# Designing an antibody against an MSMEG_0570 family protein

The target is a bacterial MSMEG_0570 family nitrogen starvation response protein.

Target sequence: MPEIYFHVRWPDGVTQRCYSPSTVVEDYLVAGREYELTDFVERSRTALGIAGERVKEKFGFYCTGASDQLAQIERTAVVYAAADGAKVTVESLVNADGSRR

Starting antibody Fv, numbered sequentially along each chain: VH: QVQLVQSGAEVKKPGSSVKVSCKASGYTFTSYVYEWVRQAPGQGLEWMGIIFAAWNSVDYNQRFKGRVTITADESTSTAYMELSSLRSEDTAVYYCARWYWTDDYYEQLWGQGTLVTVSS VL: DIVMTQTPLSLSVTPGQPASISCRSSQSLLNKYGKSSLHWYLQKPGQSPQLLIYEASKRASGVPDRFSGSGSGTDFTLKISRVEAEDVGVYYCMQATQGPHTFGQGTKLEIK

Modelled complex:
Amino acid sequence: MPEIYFHVRWPDGVTQRCYSPSTVVEDYLVAGREYELTDFVERSRTALGIAGERVKEKFGFYCTGASDQLAQIERTAVVYAAADGAKVTVESLVNADGSRR
Amino acid sequence: QVQLVQSGAEVKKPGSSVKVSCKASGYTFTSYVYEWVRQAPGQGLEWMGIIFAAWNSVDYNQRFKGRVTITADESTSTAYMELSSLRSEDTAVYYCARWYWTDDYYEQLWGQGTLVTVSS
Amino acid sequence: DIVMTQTPLSLSVTPGQPASISCRSSQSLLNKYGKSSLHWYLQKPGQSPQLLIYEASKRASGVPDRFSGSGSGTDFTLKISRVEAEDVGVYYCMQATQGPHTFGQGTKLEIK
């Protein structure tokens, strides 16, 4: 089951359901853990980059799902960039059917 | 057990369009990629295109140059292939195939095929 | 487009004997991770294709161990160690290394 969702809570309490086409995101983000804003973005960039490469490896096509998700994360992070000590919480990692990982 | 059930056979006139459906039944895997493949009578397999249903990302065999449209409806677990401007050489059995994969492992399911006959 | 060439196009085998089918690609199927997205299918008479081997050498679920795949880059082989009556049909290789995905011409296997 390669695709996975990670639910995040931004510093102001806003939540976001994020997509990854690969379970590799479990190697970089831990459910229930709080991250510094820049650390969360770097972990997400690394994980989603690997996830996109795995789709291309399997099917020979670039899937925009990983890159669009990363762009959304990066755009949202800019909103909080001025906040000193801003933190992002990874609330859960779930399968597409909503079951927890 | 997951099965792929395609819509029934169709007889079409040249210049018209056909839309074939491919529905997954039973438990579905969360990752789904559909490929469409056709087979003219007595011929080999010809790849038509692929859809990554989670993001509606689609790639086509350019030999069909705008005549094929592939879509998916996540809420009904159904993929669609529409072929327009039909010609007699489009007479074929049209198959959908659904990939399920992990980092280490692939599974693939095929629909039963849909015969499309294009004749005057 | 990557051209996939199968040999032979037809073979007739005595039950219990081995069979071997070759597939060659017009360019390397090796990706930057050292894998080849080359798959083998069987289409039994009157049926849809079914996946036998994926990524050149890995057996799909439920496929008997008498089927094996090997090769890398441009040269790939499907082997059946002991052919059985249920193995009749047309065998196809397919590359998924780049679009469009392409099939070989098929190899028809018959029982003598």

Every structure and change in binding described here is computed rather than measured.

## 1. Light-chain Asn31Glu

Light-chain Asn31, in CDR-L1, only grazes target Glu57. Taken alone, the Asn31Glu variant may well bind about as tightly as the starting design, by prediction. The longer glutamate rests against Glu57, but their like charges may cancel any benefit. The starting design remains the incumbent, the best so far.

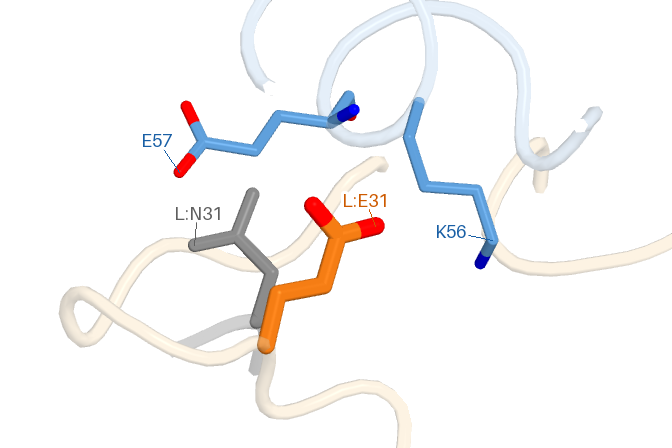
Light-chain Asn31Glu beside target Lys56 and Glu57, with the old side chain gray, the new one orange and target residues blue. Dashes in these pictures mark polar contacts in a single prediction; the text goes by what most predictions agree on, which may be fewer bonds.

## 2. Heavy-chain Thr30Leu and light-chain Tyr33Asn

Heavy-chain Thr30 in CDR-H1 brushes target Glu3, while light-chain Tyr33 in CDR-L1 lies against target Glu57. With both substitutions in place, predicted binding is stronger, and this variant becomes the incumbent.

Asn33 hydrogen-bonds to Glu57, whereas Leu30 only skims target Met1 and Glu3. Some heavy-chain contacts elsewhere disappear. A small amide may suit the charged glutamate better than an aromatic ring, though neither substitution is tested alone.

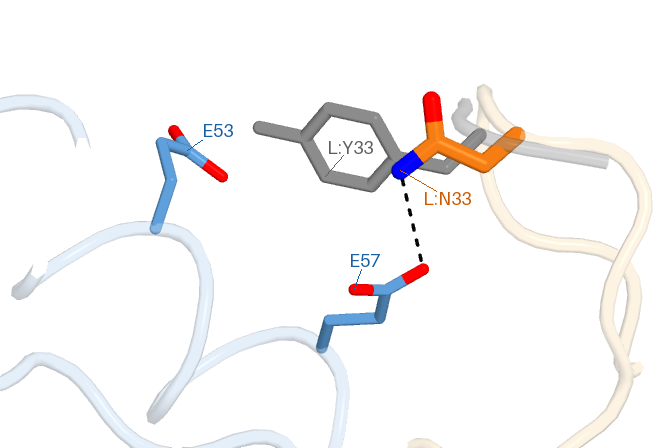
Light-chain Tyr33Asn with target Glu53 and Glu57.

## 3. Heavy-chain Leu30Thr and Tyr106Leu

Heavy-chain Leu30, at the interface's edge, returns to threonine. In CDR-H3, leucine replaces Tyr106, which leans on target Lys58 and hydrogen-bonds to its backbone. According to the prediction, this variant binds better than the incumbent, so both substitutions carry forward.

Leu106 still touches Lys58 without the hydrogen bond, and heavy-chain Phe52 regains contact with target Val55. Leucine may fit the lysine's hydrocarbon stem well, but the reversion could also contribute.

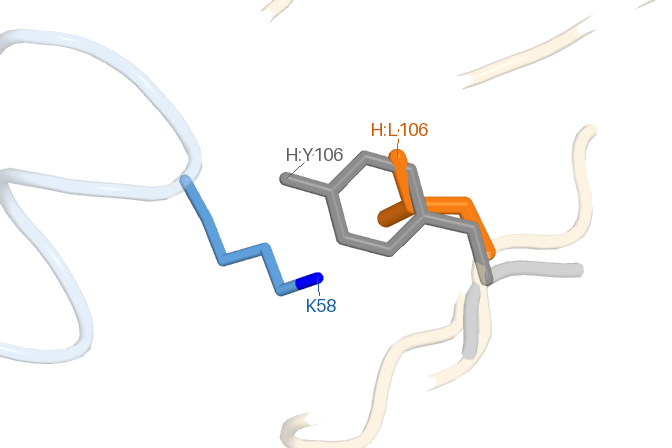
Heavy-chain Tyr106Leu with target Lys58.

## 4. Light-chain Asn33Tyr and His101Leu

Light-chain Asn33 hydrogen-bonds to target Glu57. Light-chain His101, in CDR-L3, touches target Phe59 and Phe61 and hydrogen-bonds to the Phe59 backbone. The substitutions appear highly detrimental to predicted binding. The model finds no reliable placement for the antibody, so new contacts are unknown. Leucine cannot make histidine's hydrogen bond, which may be part of the cost.

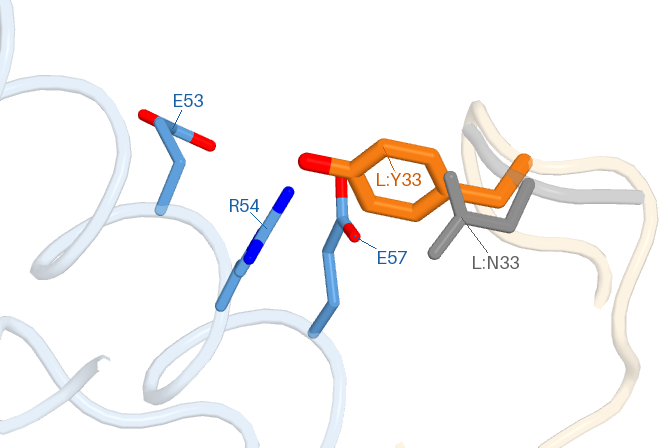
Light-chain Asn33Tyr, laid onto the incumbent's pose, with target Glu53, Arg54 and Glu57.

## 5. Heavy-chain Ser31Asn and light-chain His101Leu

Heavy-chain Ser31 in CDR-H1 hydrogen-bonds to target Glu3, and light-chain His101 holds the backbone of target Phe59. The computed outlook for replacing both is strongly negative.

Asn31 touches target Pro2 instead. Leu101 keeps contact with target Phe61 but lets go of Phe59. The lost hydrogen bonds plausibly outweigh gains elsewhere, including a backbone bond between light-chain Thr97 and target Lys56.

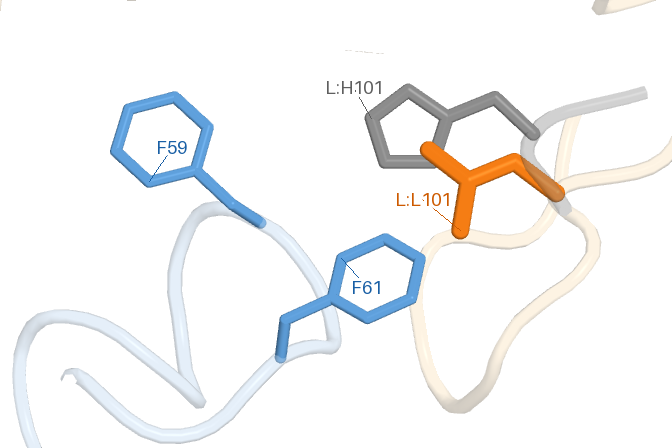
Light-chain His101Leu with target Phe59 and Phe61.

## 6. Heavy-chain Leu106Ile and light-chain His101Ile

Heavy-chain Leu106 rests on target Lys58, and light-chain His101 on target Phe59 and Phe61. Taken together, the two isoleucines are predicted to bind far less tightly than the incumbent's residues. No dependable pose emerges. Every variant with an aliphatic replacement for this histidine fares poorly, whatever the accompanying substitution, suggesting that its polar ring matters.

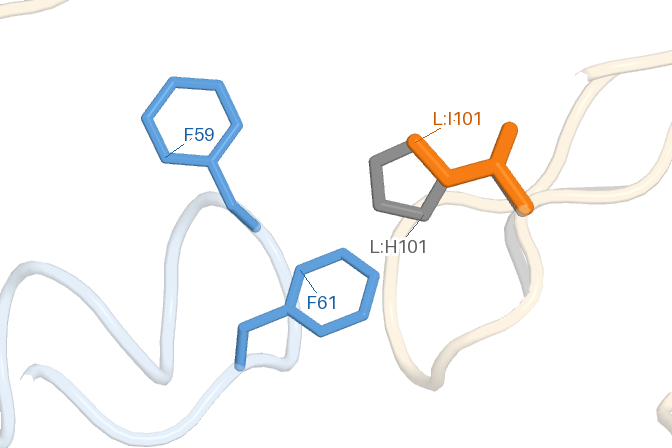
Light-chain His101Ile, laid onto the incumbent's pose, with target Phe59 and Phe61.

## 7. Heavy-chain Trp101Ile

Heavy-chain Trp101 in CDR-H3 spans target Met1, Pro2, Lys58 and Phe59. With isoleucine in its place, modelled binding is weaker than the incumbent's.

Ile101 reaches only Met1 and Phe59, and heavy-chain Asp103 trades a backbone hydrogen bond with target Lys58 for a bond to target Thr23. The broad indole probably bridges the target's N-terminus and helix in a way isoleucine cannot.

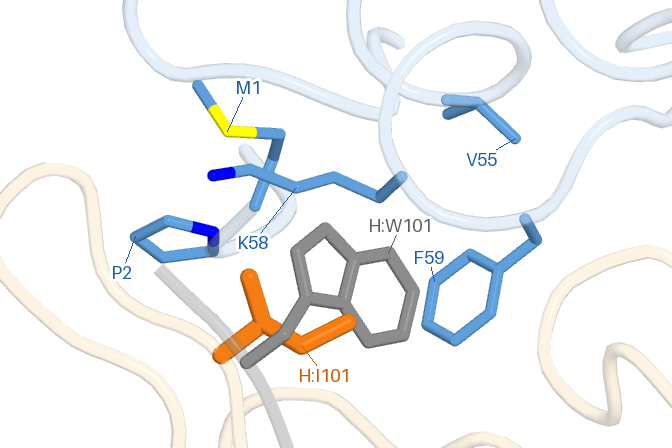
Heavy-chain Trp101Ile with target Met1, Pro2, Val55, Lys58 and Phe59.

## 8. Heavy-chain Ser57Asp and light-chain Asn33Tyr

Heavy-chain Ser57 in CDR-H2 just reaches target Thr64, while light-chain Asn33 bonds to target Glu57. The prediction has this variant binding worse than the incumbent.

Asp57 hydrogen-bonds to Thr64, which loses contact with heavy-chain Trp55. Tyr33 lies against Glu57 and bonds to target Glu53 instead. These reasonable-looking contacts do not clearly explain the decline.

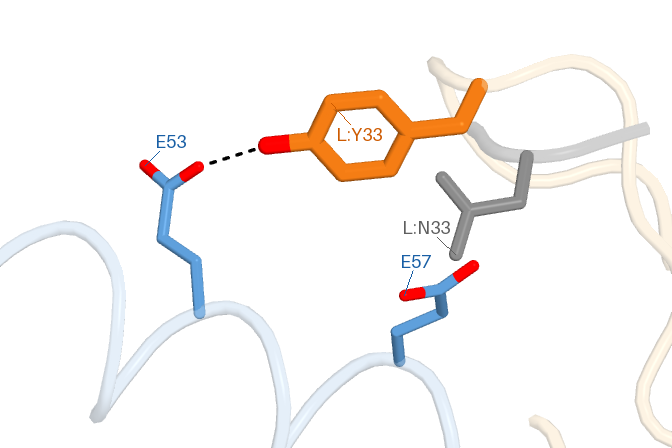
Light-chain Asn33Tyr with target Glu53 and Glu57.

## 9. Heavy-chain Thr30Ser and Thr102Asp

Heavy-chain Thr30 grazes target Glu3, and Thr102 in CDR-H3 makes a backbone hydrogen bond with target Lys58. The substitutions appear inconsequential for predicted binding, and the incumbent stays. Ser30 has no lasting contact, while Asp102 only brushes target Pro2 and Lys58. Both positions seem to tolerate these small polar replacements.

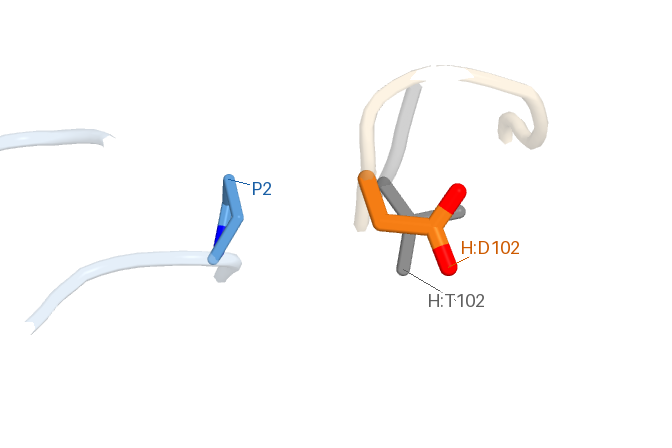
Heavy-chain Thr102Asp with target Pro2.

## 10. Heavy-chain Trp55Ser and Leu106Lys

Heavy-chain Trp55 in CDR-H2 covers target Tyr19, Pro21, Val55 and Cys63 through Gly65, while heavy-chain Leu106 meets target Lys58. The predicted outlook for this variant is much poorer than the incumbent's.

Ser55 retains only Tyr19, Lys106 finds no stable partner, and contacts with target Phe61 thin out. Losing the large ring and placing a positive charge near Lys58 could both hurt.

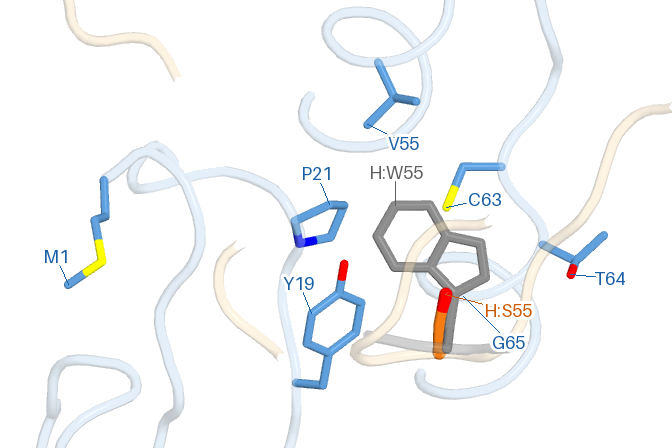
Heavy-chain Trp55Ser with target residues including Tyr19, Pro21, Val55 and Thr64.

## 11. Heavy-chain Ser57Gln

Heavy-chain Ser57 makes only glancing contact with target Thr64. Taken alone, Ser57Gln may well tighten binding, according to the model, and the variant becomes the incumbent.

Gln57 hydrogen-bonds to the backbones of target Tyr62 and Thr64 and to the Thr64 side chain. It also nestles against Thr64, which heavy-chain Trp55 no longer does. Glutamine's length likely brings a neutral amide, both donor and acceptor, within reach of this loop.

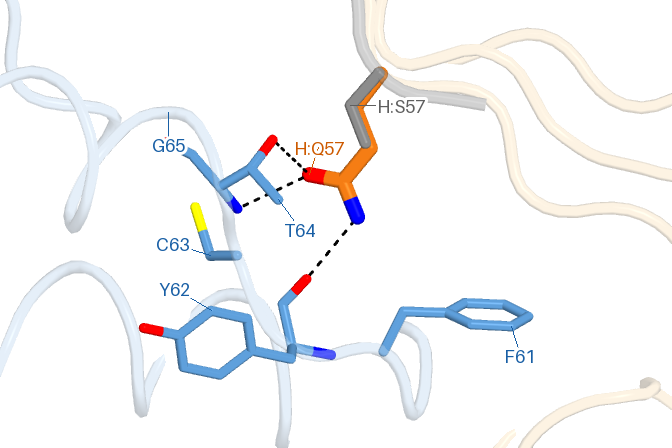
Heavy-chain Ser57Gln with target Phe61 through Gly65.

## 12. Heavy-chain Thr30His and Trp101Lys

Heavy-chain Thr30 skims target Glu3, while heavy-chain Trp101 now contacts target Met1, Pro2, Arg54, Val55, Lys58 and Phe59. With both substitutions in place, computed binding is far weaker, and no trustworthy pose results. Lys101 is the likelier cause, since it replaces a broad ring with a positive charge near Arg54 and Lys58, but His30 may contribute.

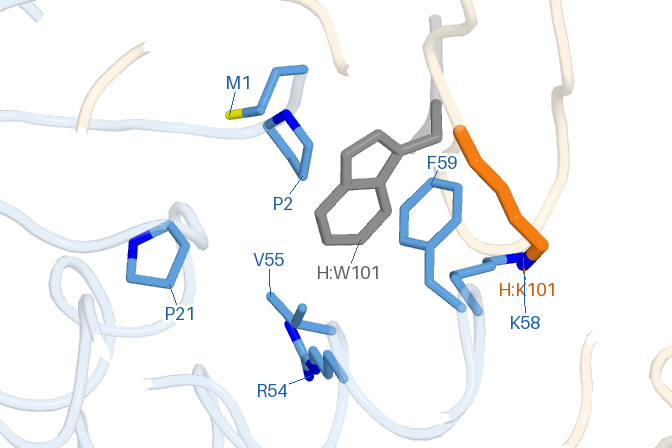
Heavy-chain Trp101Lys, laid onto the incumbent's pose, with target residues including Pro2, Arg54, Lys58 and Phe59.

## 13. Heavy-chain Trp55Glu and Leu106Ile

Heavy-chain Trp55 now covers target Met1, Tyr19, Pro21, Val55, Cys63 and Gly65, and heavy-chain Leu106 sits against target Lys58. According to the prediction, this variant binds far worse than the incumbent.

Glu55 keeps Tyr19 and Gly65, bonding to the latter's backbone, while Ile106 scarcely reaches Lys58. The new hydrogen bond apparently cannot repay the lost nonpolar contact.

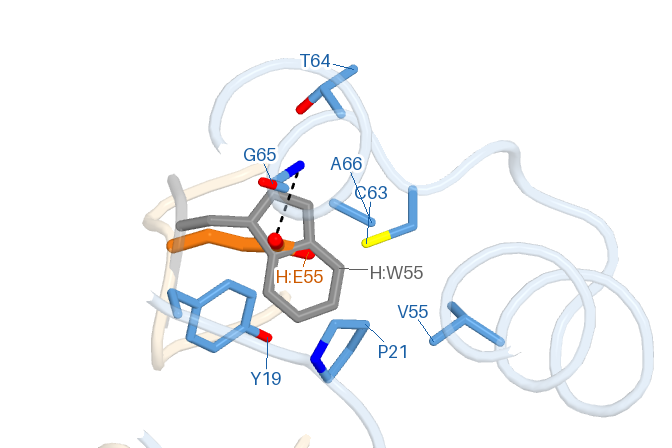
Heavy-chain Trp55Glu with target residues including Tyr19, Pro21, Val55 and Gly65.

## 14. Heavy-chain Gln57Asp

Heavy-chain Gln57 hydrogen-bonds to target Tyr62 and Thr64. Substituting aspartate appears severely detrimental to modelled binding.

The antibody adopts a different pose, with Asp57 near the similarly charged target Glu53. Aspartate is shorter and its charged side chain cannot donate hydrogen bonds, so it probably cannot sustain glutamine's network.

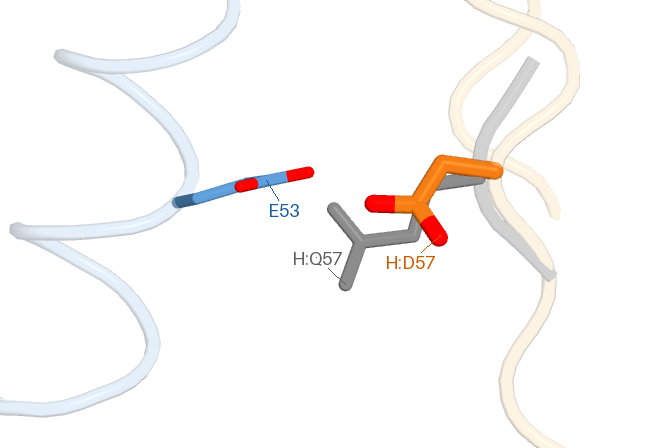
Heavy-chain Gln57Asp with target Glu53, the incumbent laid onto the variant's pose.

## 15. Heavy-chain Tyr27Asn and Asp103Tyr

Heavy-chain Tyr27 in CDR-H1 has no consistent target contact. Asp103 in CDR-H3 forms a salt bridge with target Arg54 and a backbone hydrogen bond with target Lys58. The computed binding outlook is strongly negative, with no credible pose to inspect. Tyrosine cannot keep the salt bridge, a plausible cost, although replacing Tyr27 might also unsettle its own loop.

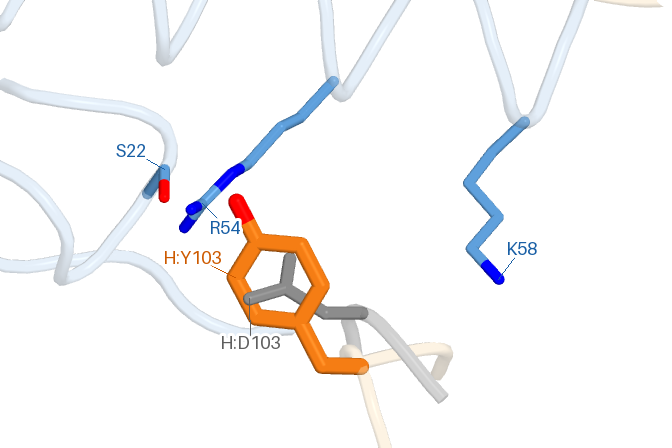
Heavy-chain Asp103Tyr, laid onto the incumbent's pose, with target Ser22, Arg54 and Lys58.

## 16. Heavy-chain Phe52Leu and light-chain Gly99Tyr

Heavy-chain Phe52 in CDR-H2 presses against target Val55, Phe59 and Phe61. Light-chain Gly99 in CDR-L3 lightly touches target Gly60 and Phe61. Taken as a whole, the variant is expected to bind far less tightly than the incumbent.

Both new residues contact only Phe61, while heavy-chain Trp47 loses Phe61 and heavy-chain Ile50 loses Phe59. Leucine may underfill this aromatic cluster, tyrosine may crowd it, or both.

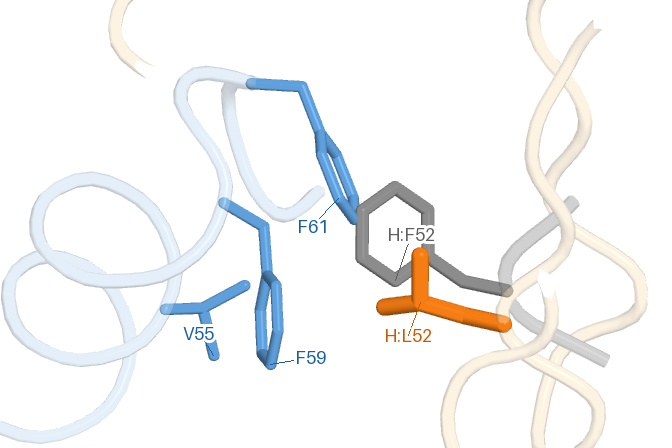
Heavy-chain Phe52Leu with target Val55, Phe59 and Phe61.

## 17. Heavy-chain Ser31Asn and Gln57Ser

Heavy-chain Ser31 hydrogen-bonds to target Glu3 and, backbone to backbone, target Met1. Heavy-chain Gln57 bonds to target Tyr62 and Thr64. With both substitutions in place, predicted binding is weaker than the incumbent's.

Asn31 merely rests on Glu3, and Ser57 hardly reaches Thr64. Undoing variant 11 probably explains at least part of the loss, while Asn31's share is uncertain.

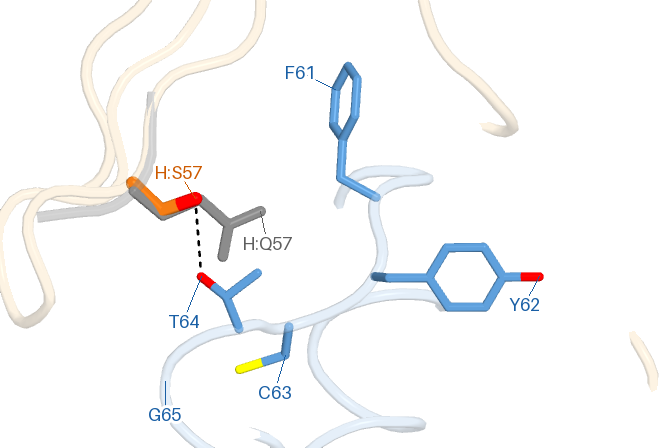
Heavy-chain Gln57Ser with target Phe61 through Gly65.

## The final design and what the target wants

Variant 11 is the best overall, carrying light-chain Tyr33Asn and heavy-chain Ser57Gln and Tyr106Leu. It is predicted to bind far better than the starting design, with a confidently modelled interface.

Final sequence: VH: QVQLVQSGAEVKKPGSSVKVSCKASGYTFTSYVYEWVRQAPGQGLEWMGIIFAAWNQVDYNQRFKGRVTITADESTSTAYMELSSLRSEDTAVYYCARWYWTDDYLEQLWGQGTLVTVSS VL: DIVMTQTPLSLSVTPGQPASISCRSSQSLLNKNGKSSLHWYLQKPGQSPQLLIYEASKRASGVPDRFSGSGSGTDFTLKISRVEAEDVGVYYCMQATQGPHTFGQGTKLEIK

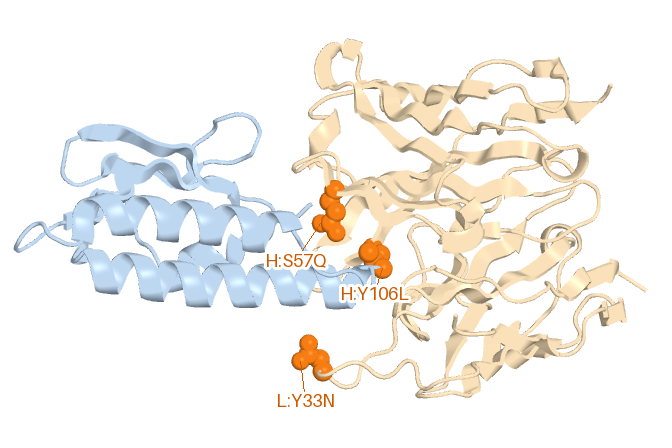
The final complex, with the target pale blue, the antibody pale orange and side chains that differ from the start as orange spheres.

The predictions favor a broad aromatic core. Heavy-chain Phe52, with Trp47, Ile50 and Trp99, surrounds target Phe59 and Phe61. Heavy-chain Trp55 covers the patch around target Tyr19, and heavy-chain Trp101 links the target's N-terminus to its helix. Of these, only Trp101 is tested in isolation.

Around that core, they favor well-placed polar groups, most clearly a long, neutral amide at heavy-chain 57 for target Tyr62 and Thr64. Paired substitutions also point to light-chain His101 for the target Phe59 backbone, light-chain Asn33 for target Glu57, heavy-chain Ser31 for target Glu3 and heavy-chain Asp103 for target Arg54. Beside target Lys58, nonpolar leucine seems to suit heavy-chain 106.

The predictions argue against shrinking the core aromatics, making light-chain 101 aliphatic, putting aspartate at heavy-chain 57, or bringing lysine near target Arg54 and Lys58.